# Side-chain choices for a minibinder against an Imm33 domain

The binder covered a mixed surface on its target, a bacterial Imm33 domain-containing immunity protein. Strands supplied a hydrophobic patch of phenylalanine and isoleucine side chains, bordered by loops rich in aspartate and glutamate. The 89-residue minibinder met this surface with its second and third helices.

Target sequence: MNNFGFVFATKMLVEGRRKVRFMYREQPDDHNDSGWRFFCGDEDQEYADNPDNIAIFDINTILEIDDSILPLLNSPFGTAFEREDENAPFEVSKDFAFDEEDD

Starting binder sequence: QLKIDEAAVIAEARKEVADYPPEAYALLPAAVEDIREELRRRGIRSVSEESFLELVVARFKAMAARTRARIAGMGQRAKGYLRRRNGLQ

Co-folded model of the target and the binder:
Amino acid sequence: MNNFGFVFATKMLVEGRRKVRFMYREQPDDHNDSGWRFFCGDEDQEYADNPDNIAIFDINTILEIDDSILPLLNSPFGTAFEREDENAPFEVSKDFAFDEEDD
Amino acid sequence: QLKIDEAAVIAEARKEVADYPPEAYALLPAAVEDIREELRRRGIRSVSEESFLELVVARFKAMAARTRARIAGMGQRAKGYLRRRNGLQ
């Protein structure tokens, strides 16, 4: 995917080559940002709150680790998906915490 | 149409932004394309390589600042999921 825009992912996911268990798409403030953010599900809150544990990646870097996300990448802004483990299908996440002014 | 060697501009821009984390360098190709598009929209058909480099570096720095702000918020955006995953599972 060549014009997708960049994504964020935790370094644990990418450096550990761990599959995606949670992903969400937010409205970016830069048109080069796809809005996609990826977690492997093993992060705790302290880890995820440290910006040094998150980096910018090309979507193909994530797809080389986990190509099961491919069908979801065209989902609209404001969506989130999660799954129980790497072998389960993704489901829409009901607990995704958009700030409460968003519908 | 601008005759700019993107690879050469990115190589020089990396020297100008050497104090940024290496993971931010992924923003440089996007900064180049943004400047090309902006110059095209403004009807600017010729620019020195030095001026183009200056525009790219400035665009990169603005992109990096916006990106850092979004990264800093990523954990809080995920807190419902992370709390279920780690605390109440």

Nothing here was measured; every structure and outcome is a computed prediction. Each trial was compared with the baseline, the best design up to that point, and substitutions were carried forward only where stated.

## 1. Position 75

Binder glycine 75, in helix 3, was changed to arginine. Its backbone had hydrogen-bonded to target Gln45. Predicted engagement of the target by this variant waned.

Arg75 kept that bond and formed a salt bridge with target Asp49, while binder Gln76 lost its hydrogen bond to the same aspartate. This exchange of partners did not clearly explain the decline.

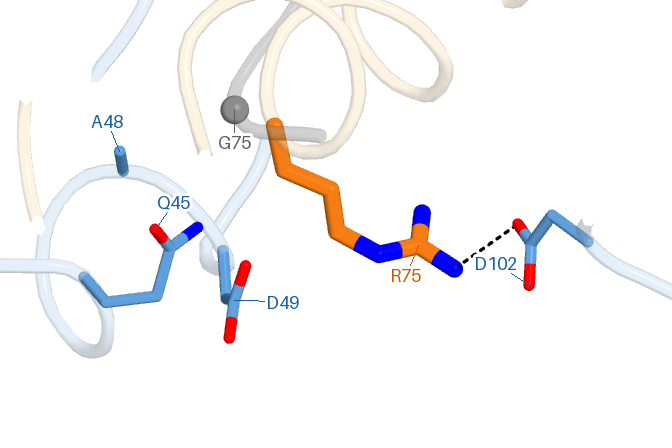
Glycine 75 to arginine, with the old residue in gray, the new side chain in orange and target residues, including Gln45 and Asp49, in blue. Dashes in these pictures mark polar contacts in a single prediction; the text follows the consensus of the predictions, so the two can differ.

## 2. Position 85

Binder arginine 85, late in helix 3, was changed to histidine. It had lain against target Arg21 and hydrogen-bonded to the target backbone at Gly41 and Glu84. The substitution appeared to have no effect on predicted binding.

His85 only grazed the target. Relief of the repulsion from Arg21 may have offset the lost hydrogen bonds.

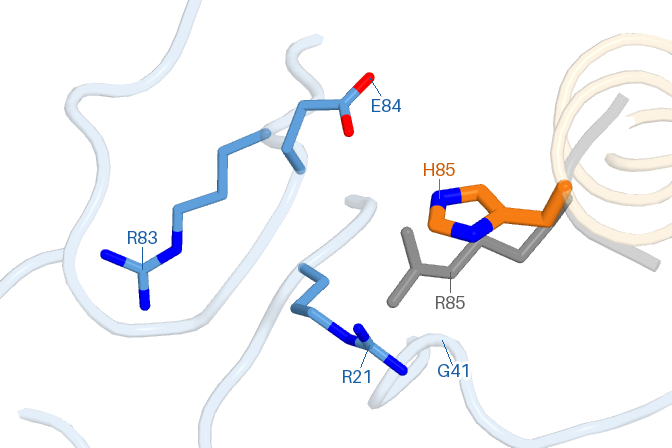
Arginine 85 to histidine, with target Arg21, Gly41, Arg83 and Glu84.

## 3. Position 74

Binder methionine 74, in helix 3, was changed to arginine. It had nestled among target Phe8, Ala9, Arg37, Phe39 and Ile54. For binding to the target, the substitution was predicted to be detrimental.

Arg74 retained contact with Phe8 and gained a salt bridge to target Glu26, but left Ala9, Phe39 and Ile54 and brought positive charge close to Arg37. The salt bridge probably could not repay the lost hydrophobic packing and added repulsion.

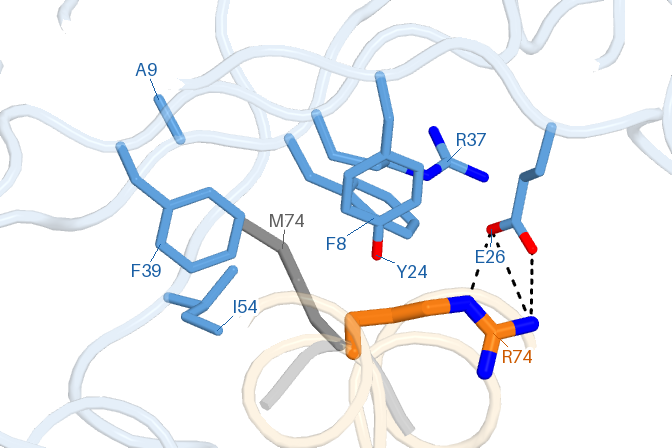
Methionine 74 to arginine, with target Phe8, Glu26, Arg37, Phe39 and Ile54.

## 4. Positions 74 and 81

This trial combined binder methionine 74 to isoleucine with tyrosine 81 to isoleucine. Met74 had occupied the hydrophobic patch, while Tyr81, further along helix 3, had touched target Phe22, Gly41 and Glu82. In this model, the pair appeared to leave the binder worse at binding the target.

Ile74 kept most of methionine's partners, whereas Ile81 reached only Phe22. Shorter, beta-branched side chains may have fitted less well, but neither substitution could be blamed individually.

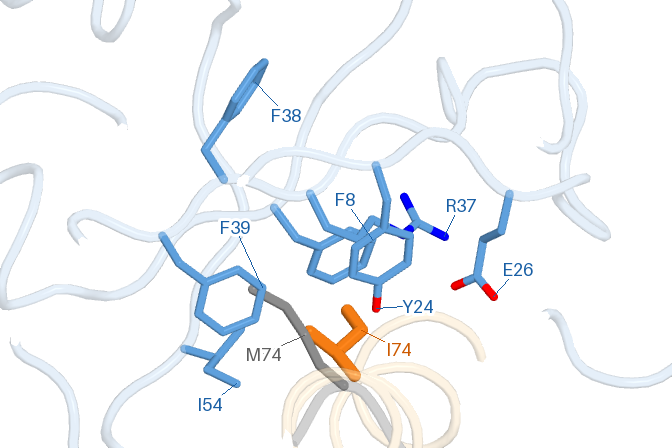
Methionine 74 to isoleucine, with target Phe8, Arg37, Phe39 and Ile54.

## 5. Position 82

Binder leucine 82, in helix 3, was changed to asparagine. It had rested against target Glu43 and Gln45. With this substitution, the binder was expected to bind about as tightly.

Asn82 hydrogen-bonded to Gln45, and binder Arg85 traded a bond to the backbone of target Glu84 for one to that of Glu43. This polar edge seemed to accept hydrogen bonding as readily as packing.

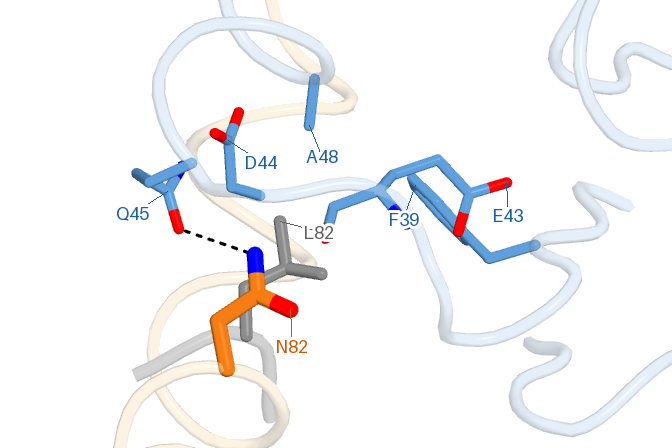
Leucine 82 to asparagine, with target Phe39, Glu43, Asp44 and Gln45.

## 6. Position 77

Binder arginine 77, in helix 3, was changed to tyrosine. It had leaned on target Tyr24 and Phe98 and formed salt bridges with target Glu26 and Asp99. Modelled engagement of the target persisted essentially unchanged.

Tyr77 lay against target Tyr24, Glu26, Phe96 and Phe98. Broader aromatic contact plausibly compensated for the missing charge pairs.

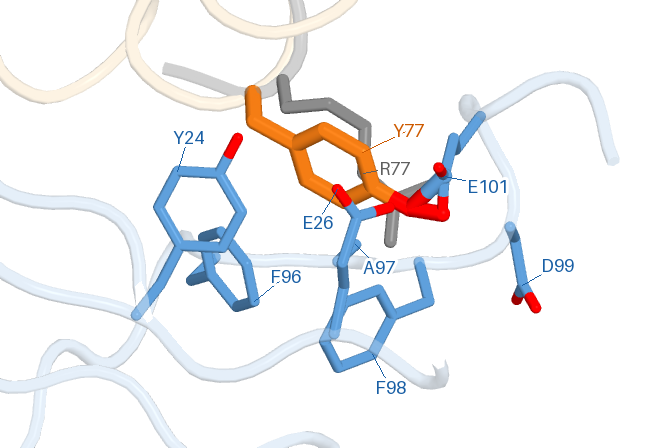
Arginine 77 to tyrosine, with target Tyr24, Glu26, Phe96, Phe98 and Asp99.

## 7. Position 70

Binder arginine 70, in helix 3, was changed to proline. On the target, it had touched Phe8, paired with Glu26 and hydrogen-bonded to the Gln27 backbone, all near the like charge of Arg37. The substitution appeared to have little effect on computed binding.

Pro70 retained only the Phe8 contact. Reduced repulsion may have balanced the losses, although the tolerance was surprising, since proline usually disrupts helices.

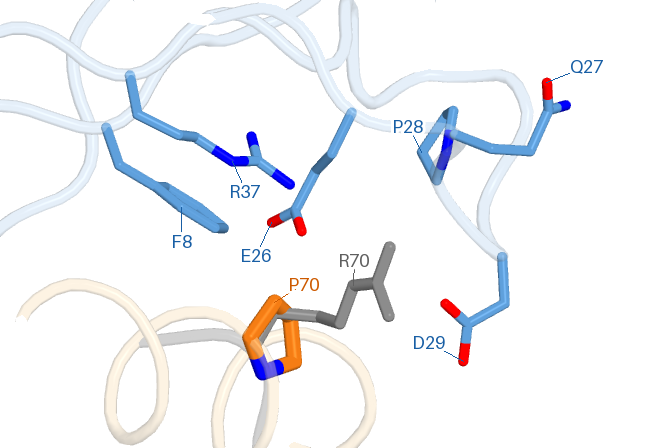
Arginine 70 to proline, with target Phe8, Glu26, Gln27 and Arg37.

## 8. Positions 23 and 67

This trial combined binder glutamate 23 to proline, in helix 2, with threonine 67 to alanine, in helix 3. Glu23 had formed a salt bridge with target Lys11 and touched target Ala55; Thr67 had met target Phe8 and Ile56. For predicted binding, the pair was neutral.

Pro23 contacted target Ala55 and Phe57, and Ala67 kept threonine's partners. New nonpolar contact may have made up for the salt bridge.

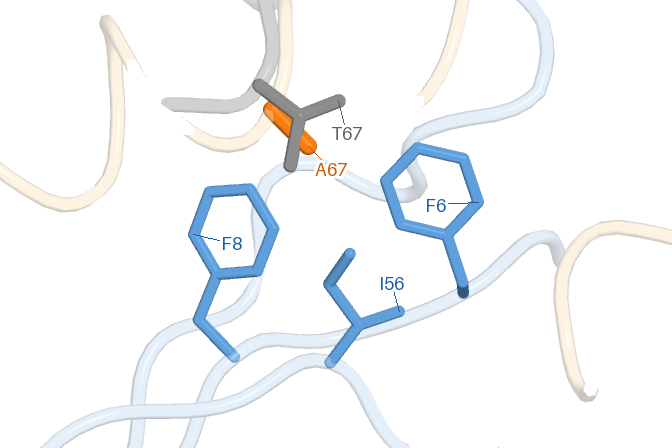
Threonine 67 to alanine, with target Phe6, Phe8 and Ile56.

## 9. Position 30

Binder alanine 30, in helix 2, was changed to tyrosine. It had touched only target Asn32. In this model, the substitution appeared to leave the binder better at binding the target, and the variant became the baseline.

Tyr30 kept Asn32 and extended to target Gly5 and Phe6, while binder Ala26 gained contact with target Ile56. The large ring probably covered loop surface that a methyl group could not reach.

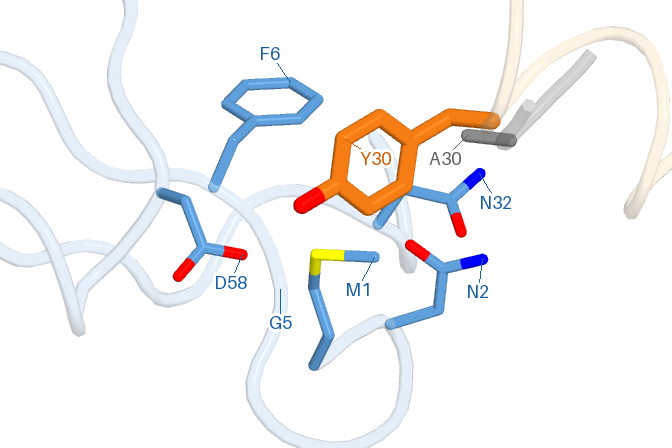
Alanine 30 to tyrosine, with target Gly5, Phe6 and Asn32.

## 10. Position 67

Binder threonine 67 was changed to alanine, this time alone. In the new baseline, it had touched target Phe6 and Phe8. With alanine there, the binder was expected to bind about as tightly.

Ala67 sat against target Phe8 and Ile56. A methyl group apparently sufficed on this nonpolar surface, where threonine's hydroxyl had made no hydrogen bond to the target.

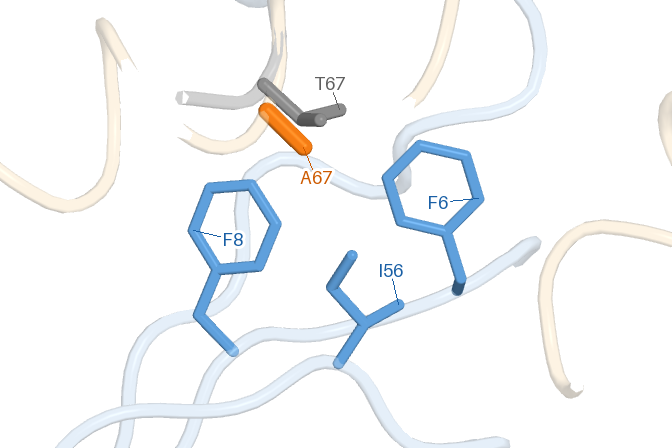
Threonine 67 to alanine, with target Phe6, Phe8 and Ile56.

## 11. Position 76

Binder glutamine 76, in helix 3, was changed to valine. It had hydrogen-bonded to target Asp49. Predicted engagement of the target remained much the same.

Val76 merely brushed target Gln45 and Asp49. The hydrogen bond had also vanished without evident cost in trials 5, 6 and 7, so it probably contributed little, as is common when water can replace a polar partner.

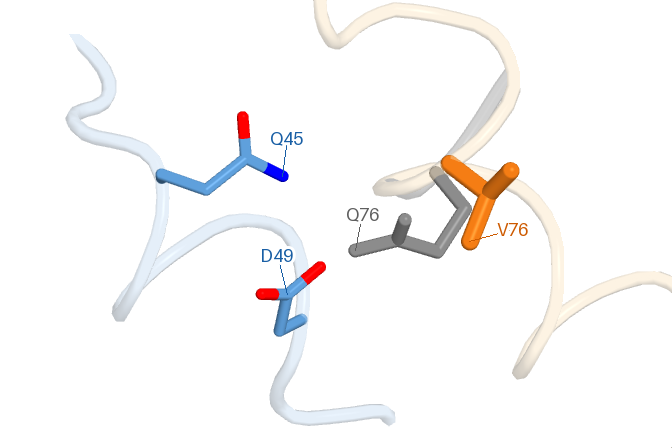
Glutamine 76 to valine, with target Gln45 and Asp49.

## 12. Position 70

Binder arginine 70 was changed to glutamine. In this baseline, it had formed salt bridges with target Glu26 and Asp29, besides meeting target Phe8 and the Gln27 backbone. The substitution appeared to have no appreciable effect on modelled binding.

Gln70 stayed against Phe8 and hydrogen-bonded to target Arg37 and the backbones of Gln27 and Asp29. These bonds may have replaced the salt bridges, though the earlier tolerance of proline suggested that this position was simply undemanding.

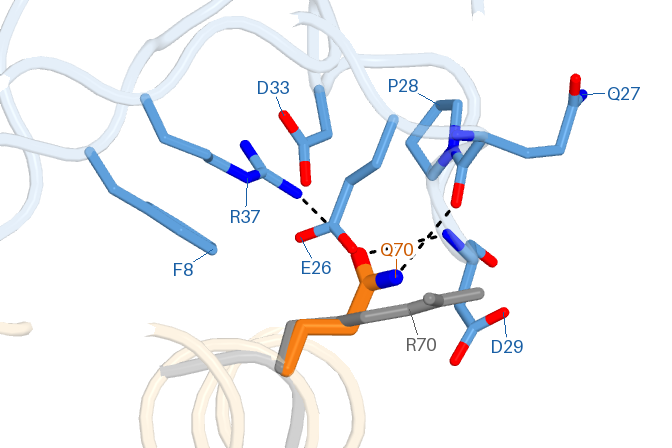
Arginine 70 to glutamine, with target Phe8, Glu26, Gln27, Asp29 and Arg37.

## 13. Positions 23 and 67

This trial combined binder glutamate 23 to aspartate with threonine 67 to alanine. On the target, Glu23 had paired with Lys11 and touched Ala55, close to negatively charged Asp52; Thr67 had met Phe6 and Phe8. For binding to the target, the pair was predicted to be beneficial, and both substitutions entered the baseline.

Asp23 gave up the salt bridge, avoided Asp52 and hydrogen-bonded to the backbone of target Ile56. Ala67 touched Phe8 and Ile56, and binder Tyr30 gained a bond to the Phe6 backbone. Because alanine alone had been neutral in trial 10, the gain likely depended on aspartate, perhaps together with alanine. The shorter side chain seemed to place its carboxylate more favorably.

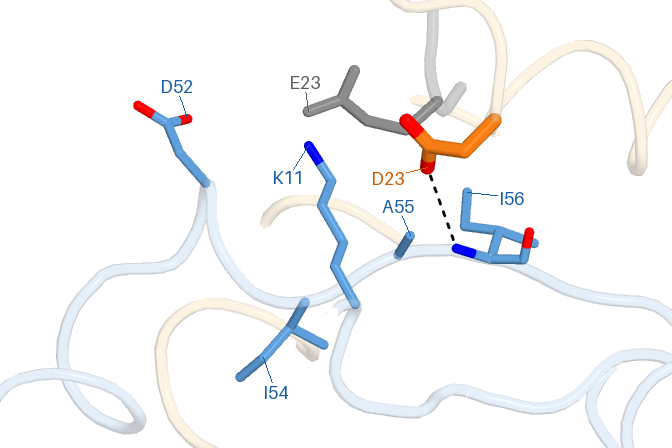
Glutamate 23 to aspartate, with target Lys11, Asp52, Ala55 and Ile56.

## 14. Position 26

Binder alanine 26, in helix 2, was changed to leucine. It had made only glancing contact with target Ile56. In this model, the substitution appeared to make the binder better at binding the target, and it was carried forward.

Leu26 spread across target Ile56, Phe57 and Asp58, although binder Ala67 lost contact with Ile56. Leucine suits helices, and its longer nonpolar side chain probably filled a gap beside the target strand.

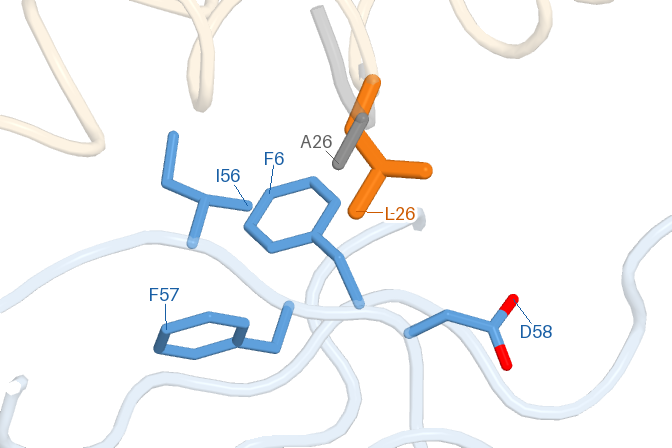
Alanine 26 to leucine, with target Phe6, Ile56, Phe57 and Asp58.

## 15. Position 63

Binder methionine 63, in helix 3, was changed to leucine. It had rested on target Asp30 and Asn32. With leucine, the binder was expected to bind roughly as tightly.

Leu63 kept only Asp30. Contact between a nonpolar side chain and this polar loop was probably worth little.

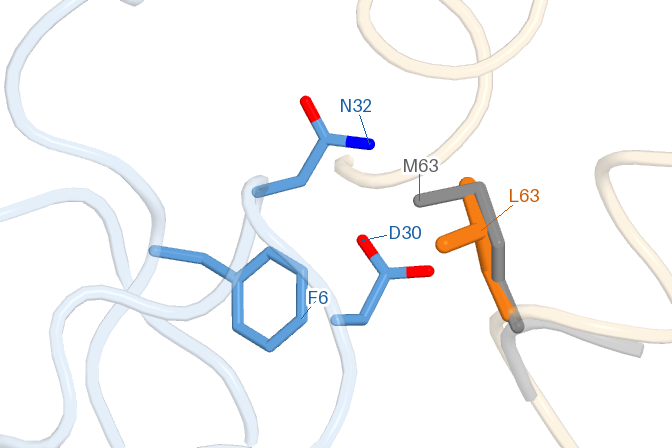
Methionine 63 to leucine, with target Phe6, Asp30 and Asn32.

## 16. Position 29

Binder proline 29, in helix 2, was changed to glutamate. It had made no lasting contact with the target. Computed engagement of the target by this variant was essentially unchanged.

Glu29 likewise found no stable partner, and a few packing contacts elsewhere lapsed. The position presumably lay too far from the interface for its charge to matter.

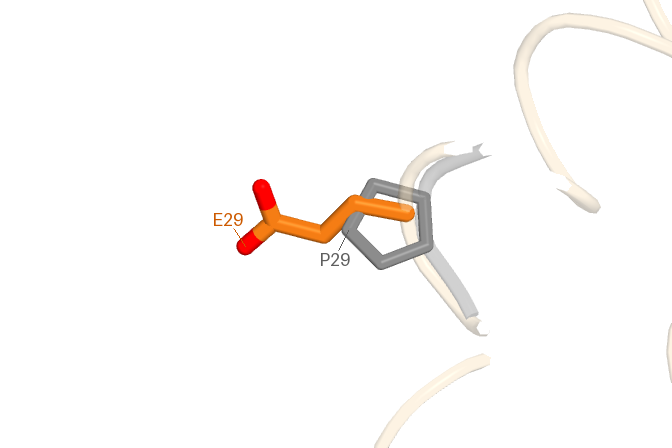
Proline 29 to glutamate, with no target residue near enough to be drawn.

## The resulting design and the target's preferences

The best design overall came from trial 14 and was predicted to bind far better than the start. It carried glutamate 23 to aspartate, alanine 26 to leucine, alanine 30 to tyrosine and threonine 67 to alanine.

Final binder sequence: QLKIDEAAVIAEARKEVADYPPDAYLLLPYAVEDIREELRRRGIRSVSEESFLELVVARFKAMAARARARIAGMGQRAKGYLRRRNGLQ

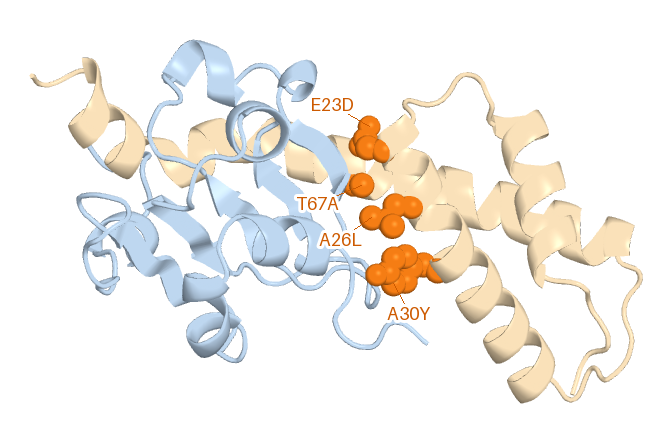
The final complex, with the target in pale blue, the binder in pale orange and side chains that differ from the start as orange spheres.

On binder helix 2, the predictions favored fuller coverage of the target: an aromatic ring at position 30 against target Phe6 and Asn32, leucine-sized nonpolar side chains at 26 and 27 around target Ile56, and a short hydrogen-bond acceptor at 23 for the Ile56 backbone.

On helix 3, they favored keeping a long, uncharged methionine at 74 against target Phe8, Phe39 and Ile54, and possibly a large aromatic residue at 81 against target Phe22. Binder Ile71 and Ala78 completed this hydrophobic face, though, like Leu27, they were never varied. A small residue sufficed at 67, while positions 63, 70, 76, 77, 82 and 85 tolerated the replacements tried.

The predictions argued against arginine at binder position 74 or 75, and against isoleucine at 74 and 81 together. Although the target's rim was acidic, they favored well-fitted nonpolar packing and hydrogen bonds to its backbone over additional salt bridges.